Target, a DUF6894 domain-containing protein from Sphingomonas sp. BK235: MALRFFHLRGVDEVLDQTGCEVDGLDIVRSTALRAARDVMSGDVREGKLDLRLRIDVETQDGAVIYSLPFARAISLFKNAEAA

Starting nanobody: QVQLQESGGGLVQAGGSLRVSCAASGRTDDDLGFAWFRQAPGKEREFLAAMRDEDSLRYGDSVRGRFTISRDYAKNSVDLQLDGLRPEDTAVYYCAAALNPRSYRMSQFYQYWGQGTQVTVSS

Backbone model:
Amino acid sequence: MALRFFHLRGVDEVLDQTGCEVDGLDIVRSTALRAARDVMSGDVREGKLDLRLRIDVETQDGAVIYSLPFARAISLFKNAEAA
Amino acid sequence: QVQLQESGGGLVQAGGSLRVSCAASGRTDDDLGFAWFRQAPGKEREFLAAMRDEDSLRYGDSVRGRFTISRDYAKNSVDLQLDGLRPEDTAVYYCAAALNPRSYRMSQFYQYWGQGTQVTVSS
């Protein structure tokens, strides 16, 4: 178990000031994925999807140990005749 | 600065209903989003419901169909109606809020928290 902070970064920034205890890198990755998709879900309901954002996972000392860009958190499927 | 105060907790029989309420005071502009979480002893804090407005609602899977979140914009309060209660719903229920929230379900993204209200469901 180690204390990890899940920050929203990119063109916007929302810092996790509380952190959470996570047990291993698999949990770090799944938590970051859920956070990213939760943000995107809310944004899509407002008619926007900004893939320039990411979730950075930091230690208490500020070292980034994992970074998940929003573009890697979803799959986009488009028509073959994209504009 | 936002202050949150939960109320309405108590003891209720299994199968019963209870309404918990969250009053917000202080800086209470239109950009607040609210959520309810709960925590039982020895368990992680669990997401129950979040609301930005009547068209922007989310529910946790374990409570879908049983709990209903509603908001009174004039009073800046958020209520959670708890129906079909079971002993495993026994927990401290927390209200949370964030200015311009970017997340519905992740507790890390809520800035303001109440002290909690105890809900106890007996068999």

The target site combines helical residues, including A35, D38, V39 and E46, with strand residues F6 and L8 and loop residues D12, V14 and D16. The binder meets it mainly through CDR3, where R102 forms salt bridges with target D12 and D43, and partly through CDR2. Numbering is sequential along each chain, and replacements always refer to the binder. Every structure here, and every gain, loss or tie, is a computed estimate rather than a measurement.

Problem: In trial 1, does S56Y/M106I reduce the binder's predicted hold on the target?

Solution: Yes, it does, and the starting design remains the incumbent. Binder S56 in CDR2 only grazes target R45, while M106 in CDR3 rests on target A35. The variant cannot be placed reliably, so contacts cannot tell us which replacement is responsible.

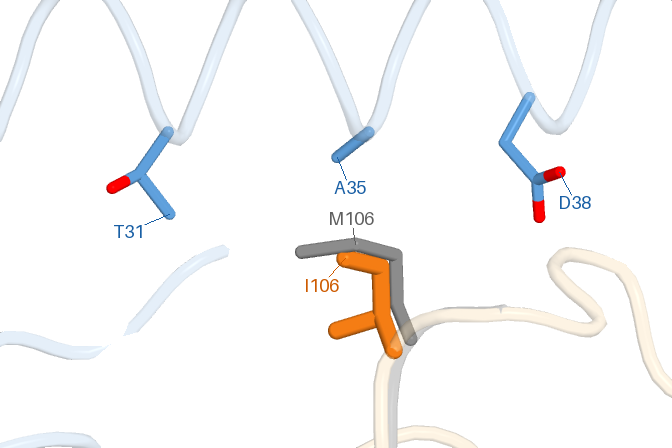
M106I near target T31, A35 and D38, with the old side chain gray, the new one orange and target residues blue. In every panel, a dashed line is a polar contact in that particular model; only those that persist from model to model count as bonds in the text.

Problem: If S103I/Y104R were the only difference from the incumbent, would predicted binding stay the same?

Solution: No, it would decrease. In CDR3, S103 and the backbone of Y104 hydrogen-bond to target D38. Isoleucine has no hydroxyl and arginine trades a ring for a charge, but without a dependable model of the complex the cause stays open.

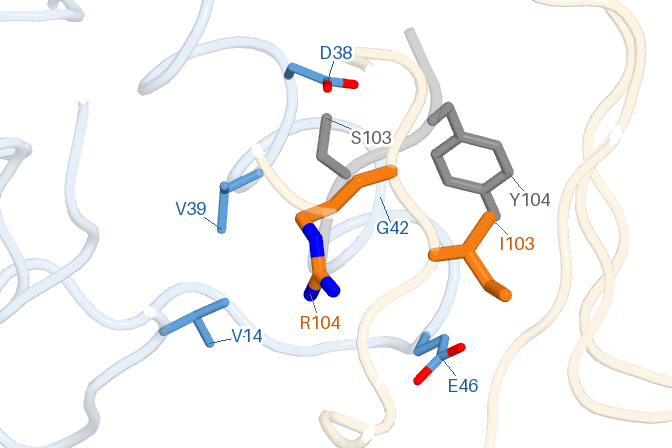
S103I/Y104R near target V14, D38 and V39.

Problem: Plainly, is S103A/Q108F predicted to help or harm binding?

Solution: It helps greatly and becomes the incumbent. A103 gives up serine's hydrogen bond to target D38, which binder R58 now engages through a salt bridge. Where Q108 lay against target D16, F108 also reaches F6, T31 and A35. A ring covering this largely nonpolar patch plausibly drives the gain, though neither replacement is tested alone.

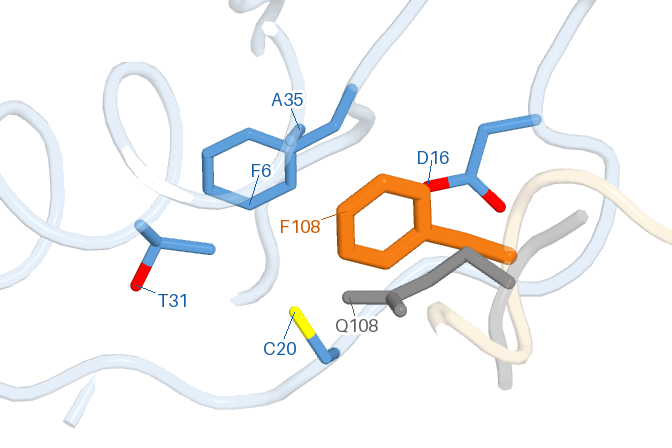
Q108F among target F6, D16, C20, T31 and A35.

Problem: What consequence does D31S/S56R have for predicted binding?

Solution: Essentially none, so the incumbent stays. Binder position 31, in CDR1, has no lasting contact either way. R56 turns serine's hydrogen bond with target E46 into a salt bridge, but binder R52 and R58 lose theirs to target E46 and D38. The changes may cancel.

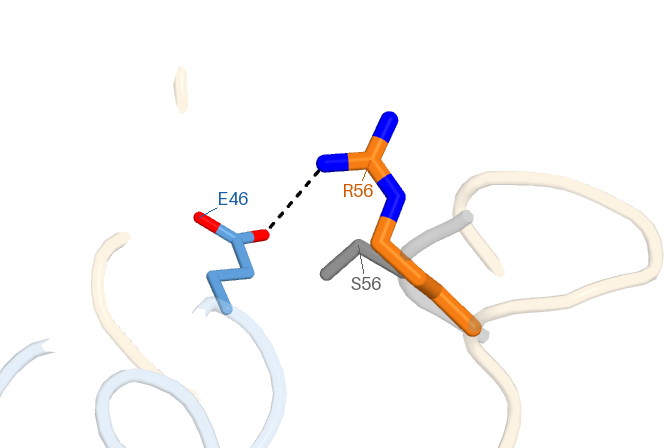
S56R beside target E46.

Problem: Does Y104I/F108I loosen the modelled hold?

Solution: Yes, severely. Y104 packs against target V39, whereas I104 merely brushes D38. I108 keeps target F6 and finds C20, but leaves D16, T31 and A35. Isoleucine is hydrophobic too, which suggests that the reach and flat shape of a ring matter.

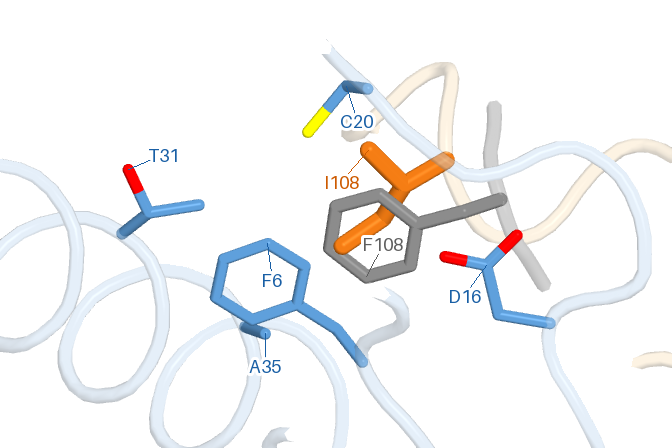
F108I among target F6, D16, C20, T31 and A35.

Problem: With R105H/F108S as the only change, would computed binding hold steady?

Solution: No, it would fall sharply, with no trustworthy binding geometry. In the incumbent, R105 lies against target D38 and F108 covers the F6 patch. Histidine is shorter and mostly neutral, and serine is small and polar, so both contacts probably suffer.

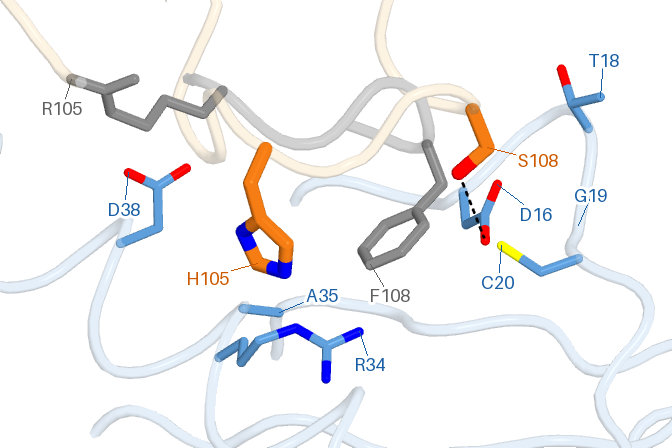
R105H/F108S near target D16, C20, A35 and D38.

Problem: Should we expect S56Y/R105N/F108L to help or harm?

Solution: The prediction is harm. Y56 exchanges a hydrogen bond to target E46 for one to the G42 backbone. N105 preserves the backbone bond to target D38 but loses the packing, and L108 retains only target F6. Reduced CDR3 coverage seems to outweigh anything the tyrosine adds.

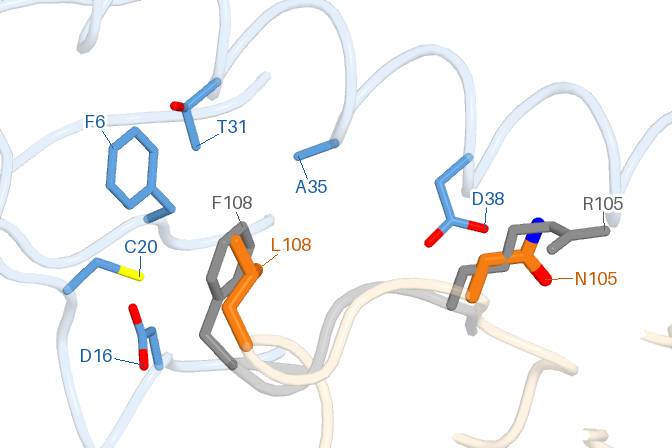
R105N/F108L near target F6, D16, A35 and D38.

Problem: What does S56I/R58I do to predicted binding?

Solution: It weakens it. I56 touches target E46 without serine's hydrogen bond, and I58 abandons arginine's bonds to target D38 and S41. Hydrocarbon side chains appear poorly matched to this polar face of the helix.

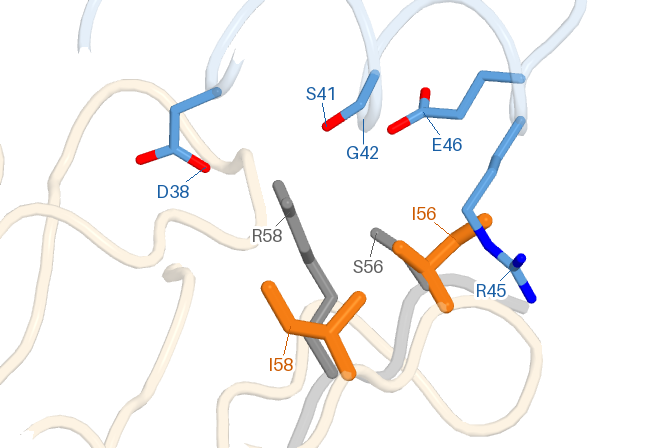
S56I/R58I near target D38, S41 and E46.

Problem: Is the computed grip reduced by L57I/F109W?

Solution: Yes, it is reduced. Binder position 57 loses a marginal contact with target R45. W109 keeps phenylalanine's packing on target L8, V14, A35, V39 and I55, and adds a hydrogen bond to D38. The contacts do not explain this loss.

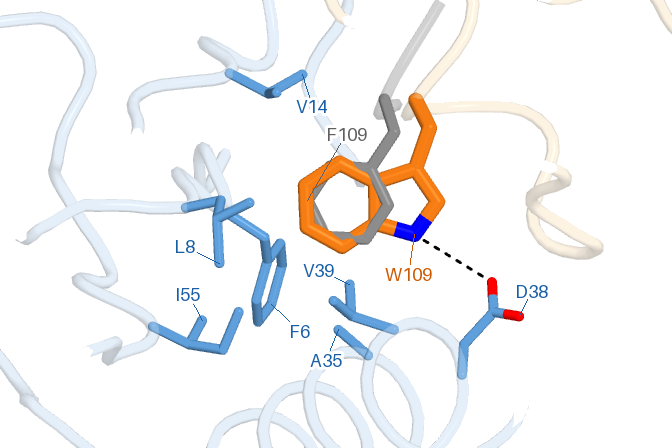
F109W among target L8, V14, A35, D38, V39 and I55.

Problem: Would S56R/Y104F leave predicted binding where it is?

Solution: No, it would increase, and this design takes over as incumbent. R56 packs on target E46 in place of a hydrogen bond. F104, lacking tyrosine's hydroxyl, adds target V14 to V39, and binder N100 gains a hydrogen bond to target D12. Since S56R brings no gain in trial 4, a better nonpolar fit at 104 is the likelier explanation.

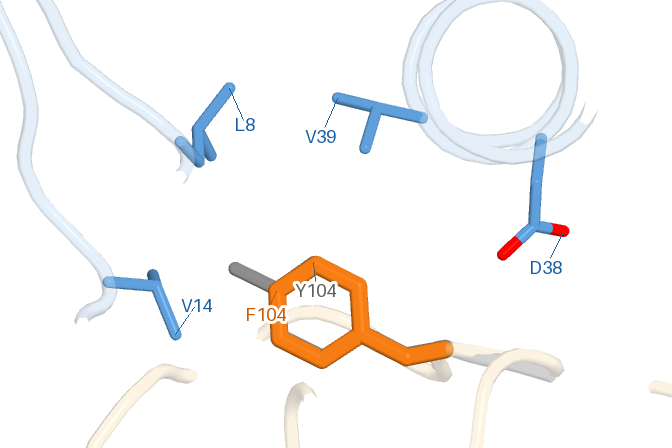
Y104F near target L8, V14, D38 and V39.

Problem: In the model, does R105L/F108I/F109Y help or harm?

Solution: It does great harm. L105 still lies on target D38 but cannot form arginine's salt bridge. I108 loses target T31 and A35. Y109 hydrogen-bonds to the target's F6 backbone while leaving L8, V14 and V39. A new polar bond is apparently poor payment for so much lost contact.

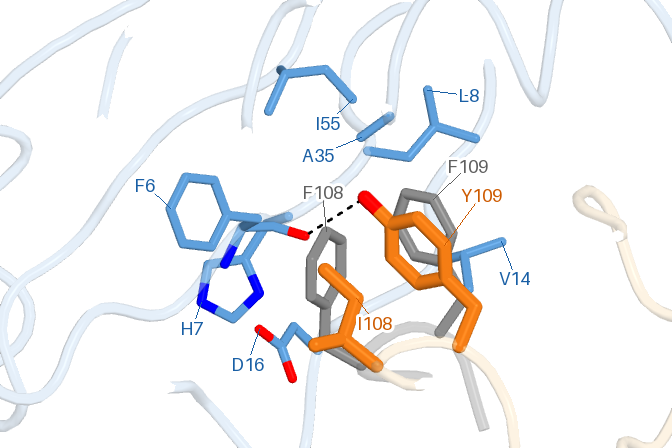
F108I/F109Y near target F6, L8, V14, D16 and A35.

Problem: What follows for predicted binding from N100Q/R102Y/R105A?

Solution: It becomes far weaker, and the binder's placement is uncertain. In the incumbent, N100 hydrogen-bonds to target D12, R102 pairs with D12 and D43, and R105 with D38. Stripping positive charge from a loop facing these aspartates is a likely cause.

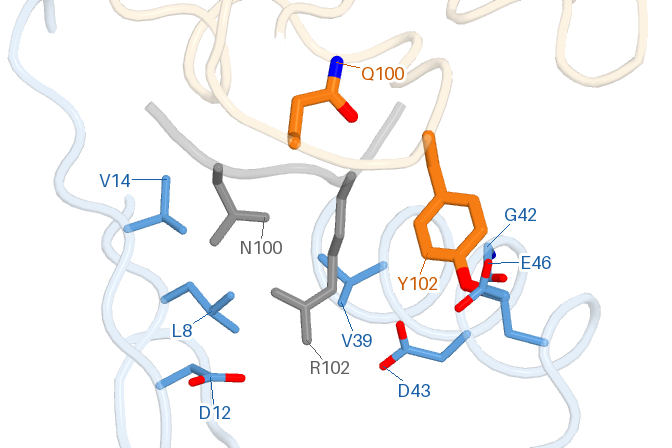
N100Q/R102Y near target D12, V14 and D43.

Problem: Does G33S/Q111S lessen the expected hold?

Solution: Yes, by a wide margin. S111 loses glutamine's contact with target Q17, and the binder shifts, breaking R58's bonds to target D38. Binder position 33 makes no stable contact before or after, so any effect there is presumably indirect, perhaps through loop shape.

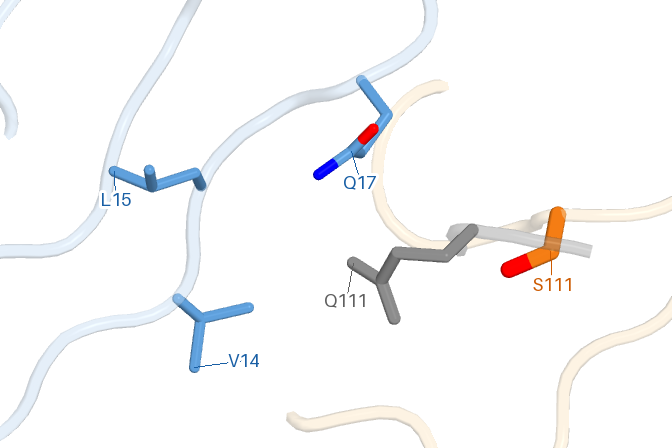
Q111S near target V14, L15 and Q17.

Problem: If only R105K/F108R changed, would modelled binding be the same?

Solution: No, it would drop steeply, leaving no credible docked structure. Lysine preserves the charge that faced target D38, while R108 brings charge to the ring's place against target F6 and A35. The latter looks more disruptive, but the trial cannot separate them.

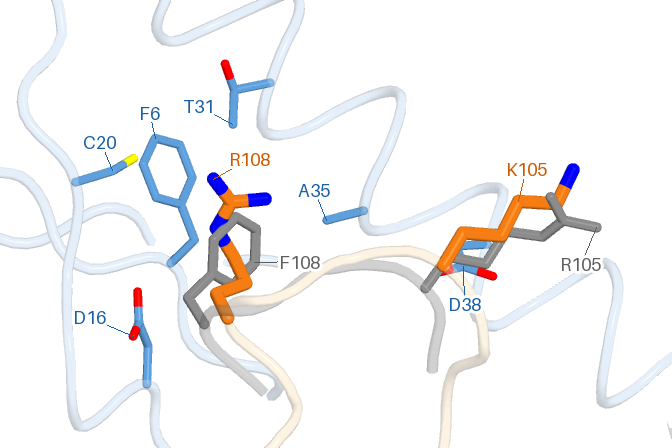
R105K/F108R near target F6, D16, A35 and D38.

Problem: Is N100S/F109W a help or a harm to predicted binding?

Solution: A harm. The shorter S100 loses the hydrogen bond to target D12 and scarcely reaches V14. W109 gains target D16, I55 and a bond to the F6 backbone, but leaves L8. Either loss could contribute.

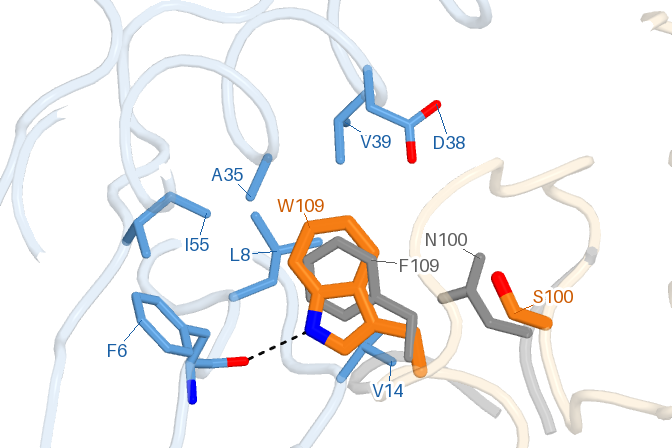
N100S/F109W near target F6, L8, V14 and I55.

Problem: What effect does R56N/A98V/Q111S have on computed binding?

Solution: It strengthens it, giving a new incumbent. N56 hydrogen-bonds to target E46, where arginine only packed, and binder R52 recovers its salt bridge there. V98 newly grazes target V14, while S111 only skims L15 and Q17. The restored bonds may explain the gain, though no replacement is isolated. Q111S is evidently tolerable here, casting suspicion on G33S in trial 13.

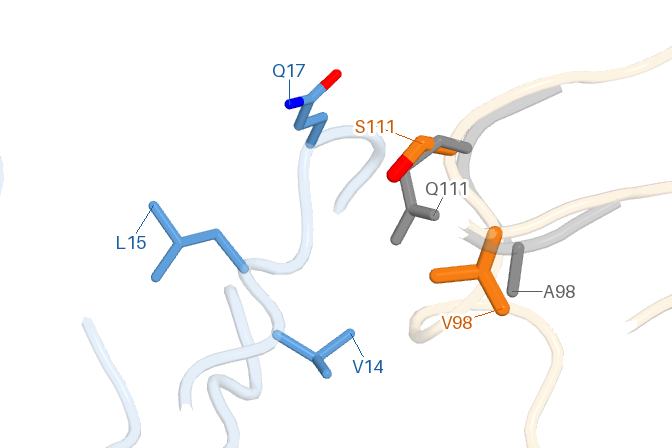
A98V/Q111S near target V14, L15 and Q17.

Problem: Does R58G/F104W/R105H weaken the predicted hold?

Solution: Yes, drastically. G58 gives up contacts that are by now faint, and H105 hydrogen-bonds to target D38. W104 leaves target L8, V14 and V39 for D38 and R45, while binder N100 loses target D12 and V14. Tryptophan may be too bulky for phenylalanine's seat.

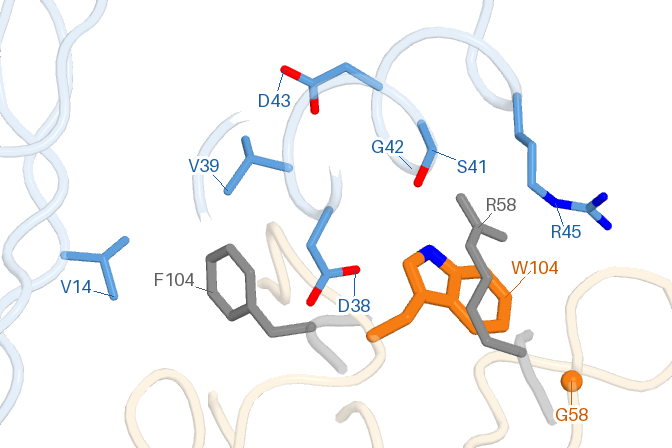
R58G/F104W near target V14, D38, V39 and R45.

Problem: Would predicted binding be unchanged by L57I/N100T/F109W?

Solution: No, it would decline. I57, like leucine, hardly meets target R45. T100 keeps target V14 but loses the D12 hydrogen bond. W109 adds target I55 and a bond to D38, yet binder F104 slips off target L8, perhaps crowded by the larger ring.

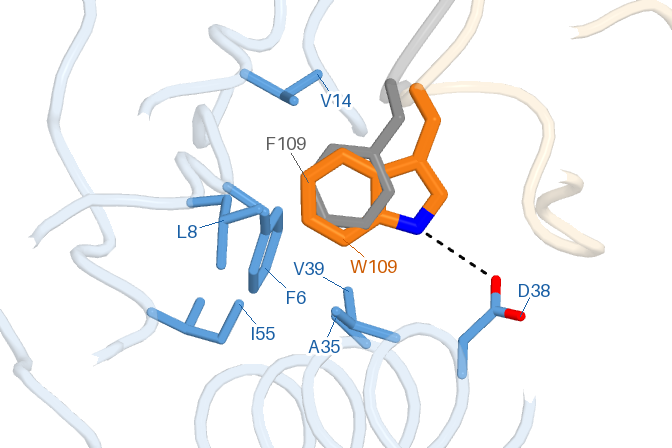
F109W near target L8, V14, D38, V39 and I55.

The best design comes from trial 16 and carries S56N/A98V/S103A/Y104F/Q108F/Q111S relative to the start. Its interface is modelled with confidence, and its predicted binding is far better than the starting nanobody's.

Final sequence: QVQLQESGGGLVQAGGSLRVSCAASGRTDDDLGFAWFRQAPGKEREFLAAMRDEDNLRYGDSVRGRFTISRDYAKNSVDLQLDGLRPEDTAVYYCAAVLNPRAFRMSFFYSYWGQGTQVTVSS

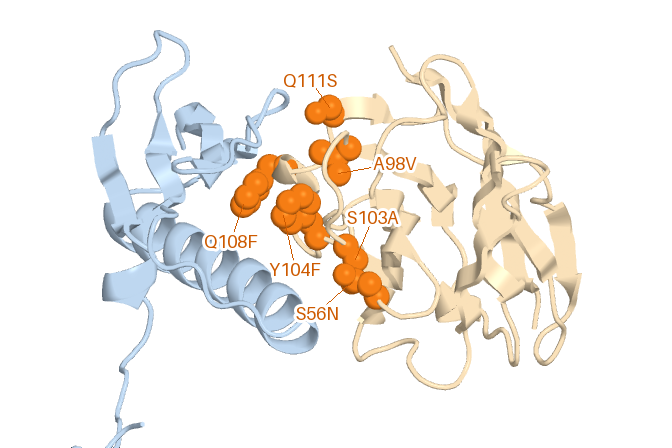
The final complex, with the target pale blue, the binder pale orange and side chains that differ from the start as orange spheres.

What does this target want? The predictions favor a core of CDR3 phenylalanines: F108 against target F6, D16, T31 and A35, with F104 and F109 over target L8, V14 and V39. Binder M106 adds packing on target A35. Around that core they favor partners for the target's acids: R102 for D12 and D43, N100 for D12, R105 against D38, and R52 with a small hydrogen-bonding residue at 56 for E46.

They disfavor aliphatic, small polar or charged substitutes for F108, tryptophan at 104 or 109, removal of the CDR3 arginines, and hydrophobic replacements in CDR2. Because every trial combines replacements, these preferences are inferences, but the pattern recurs: an extra hydrogen bond does not rescue predicted binding when the aromatic packing is disturbed.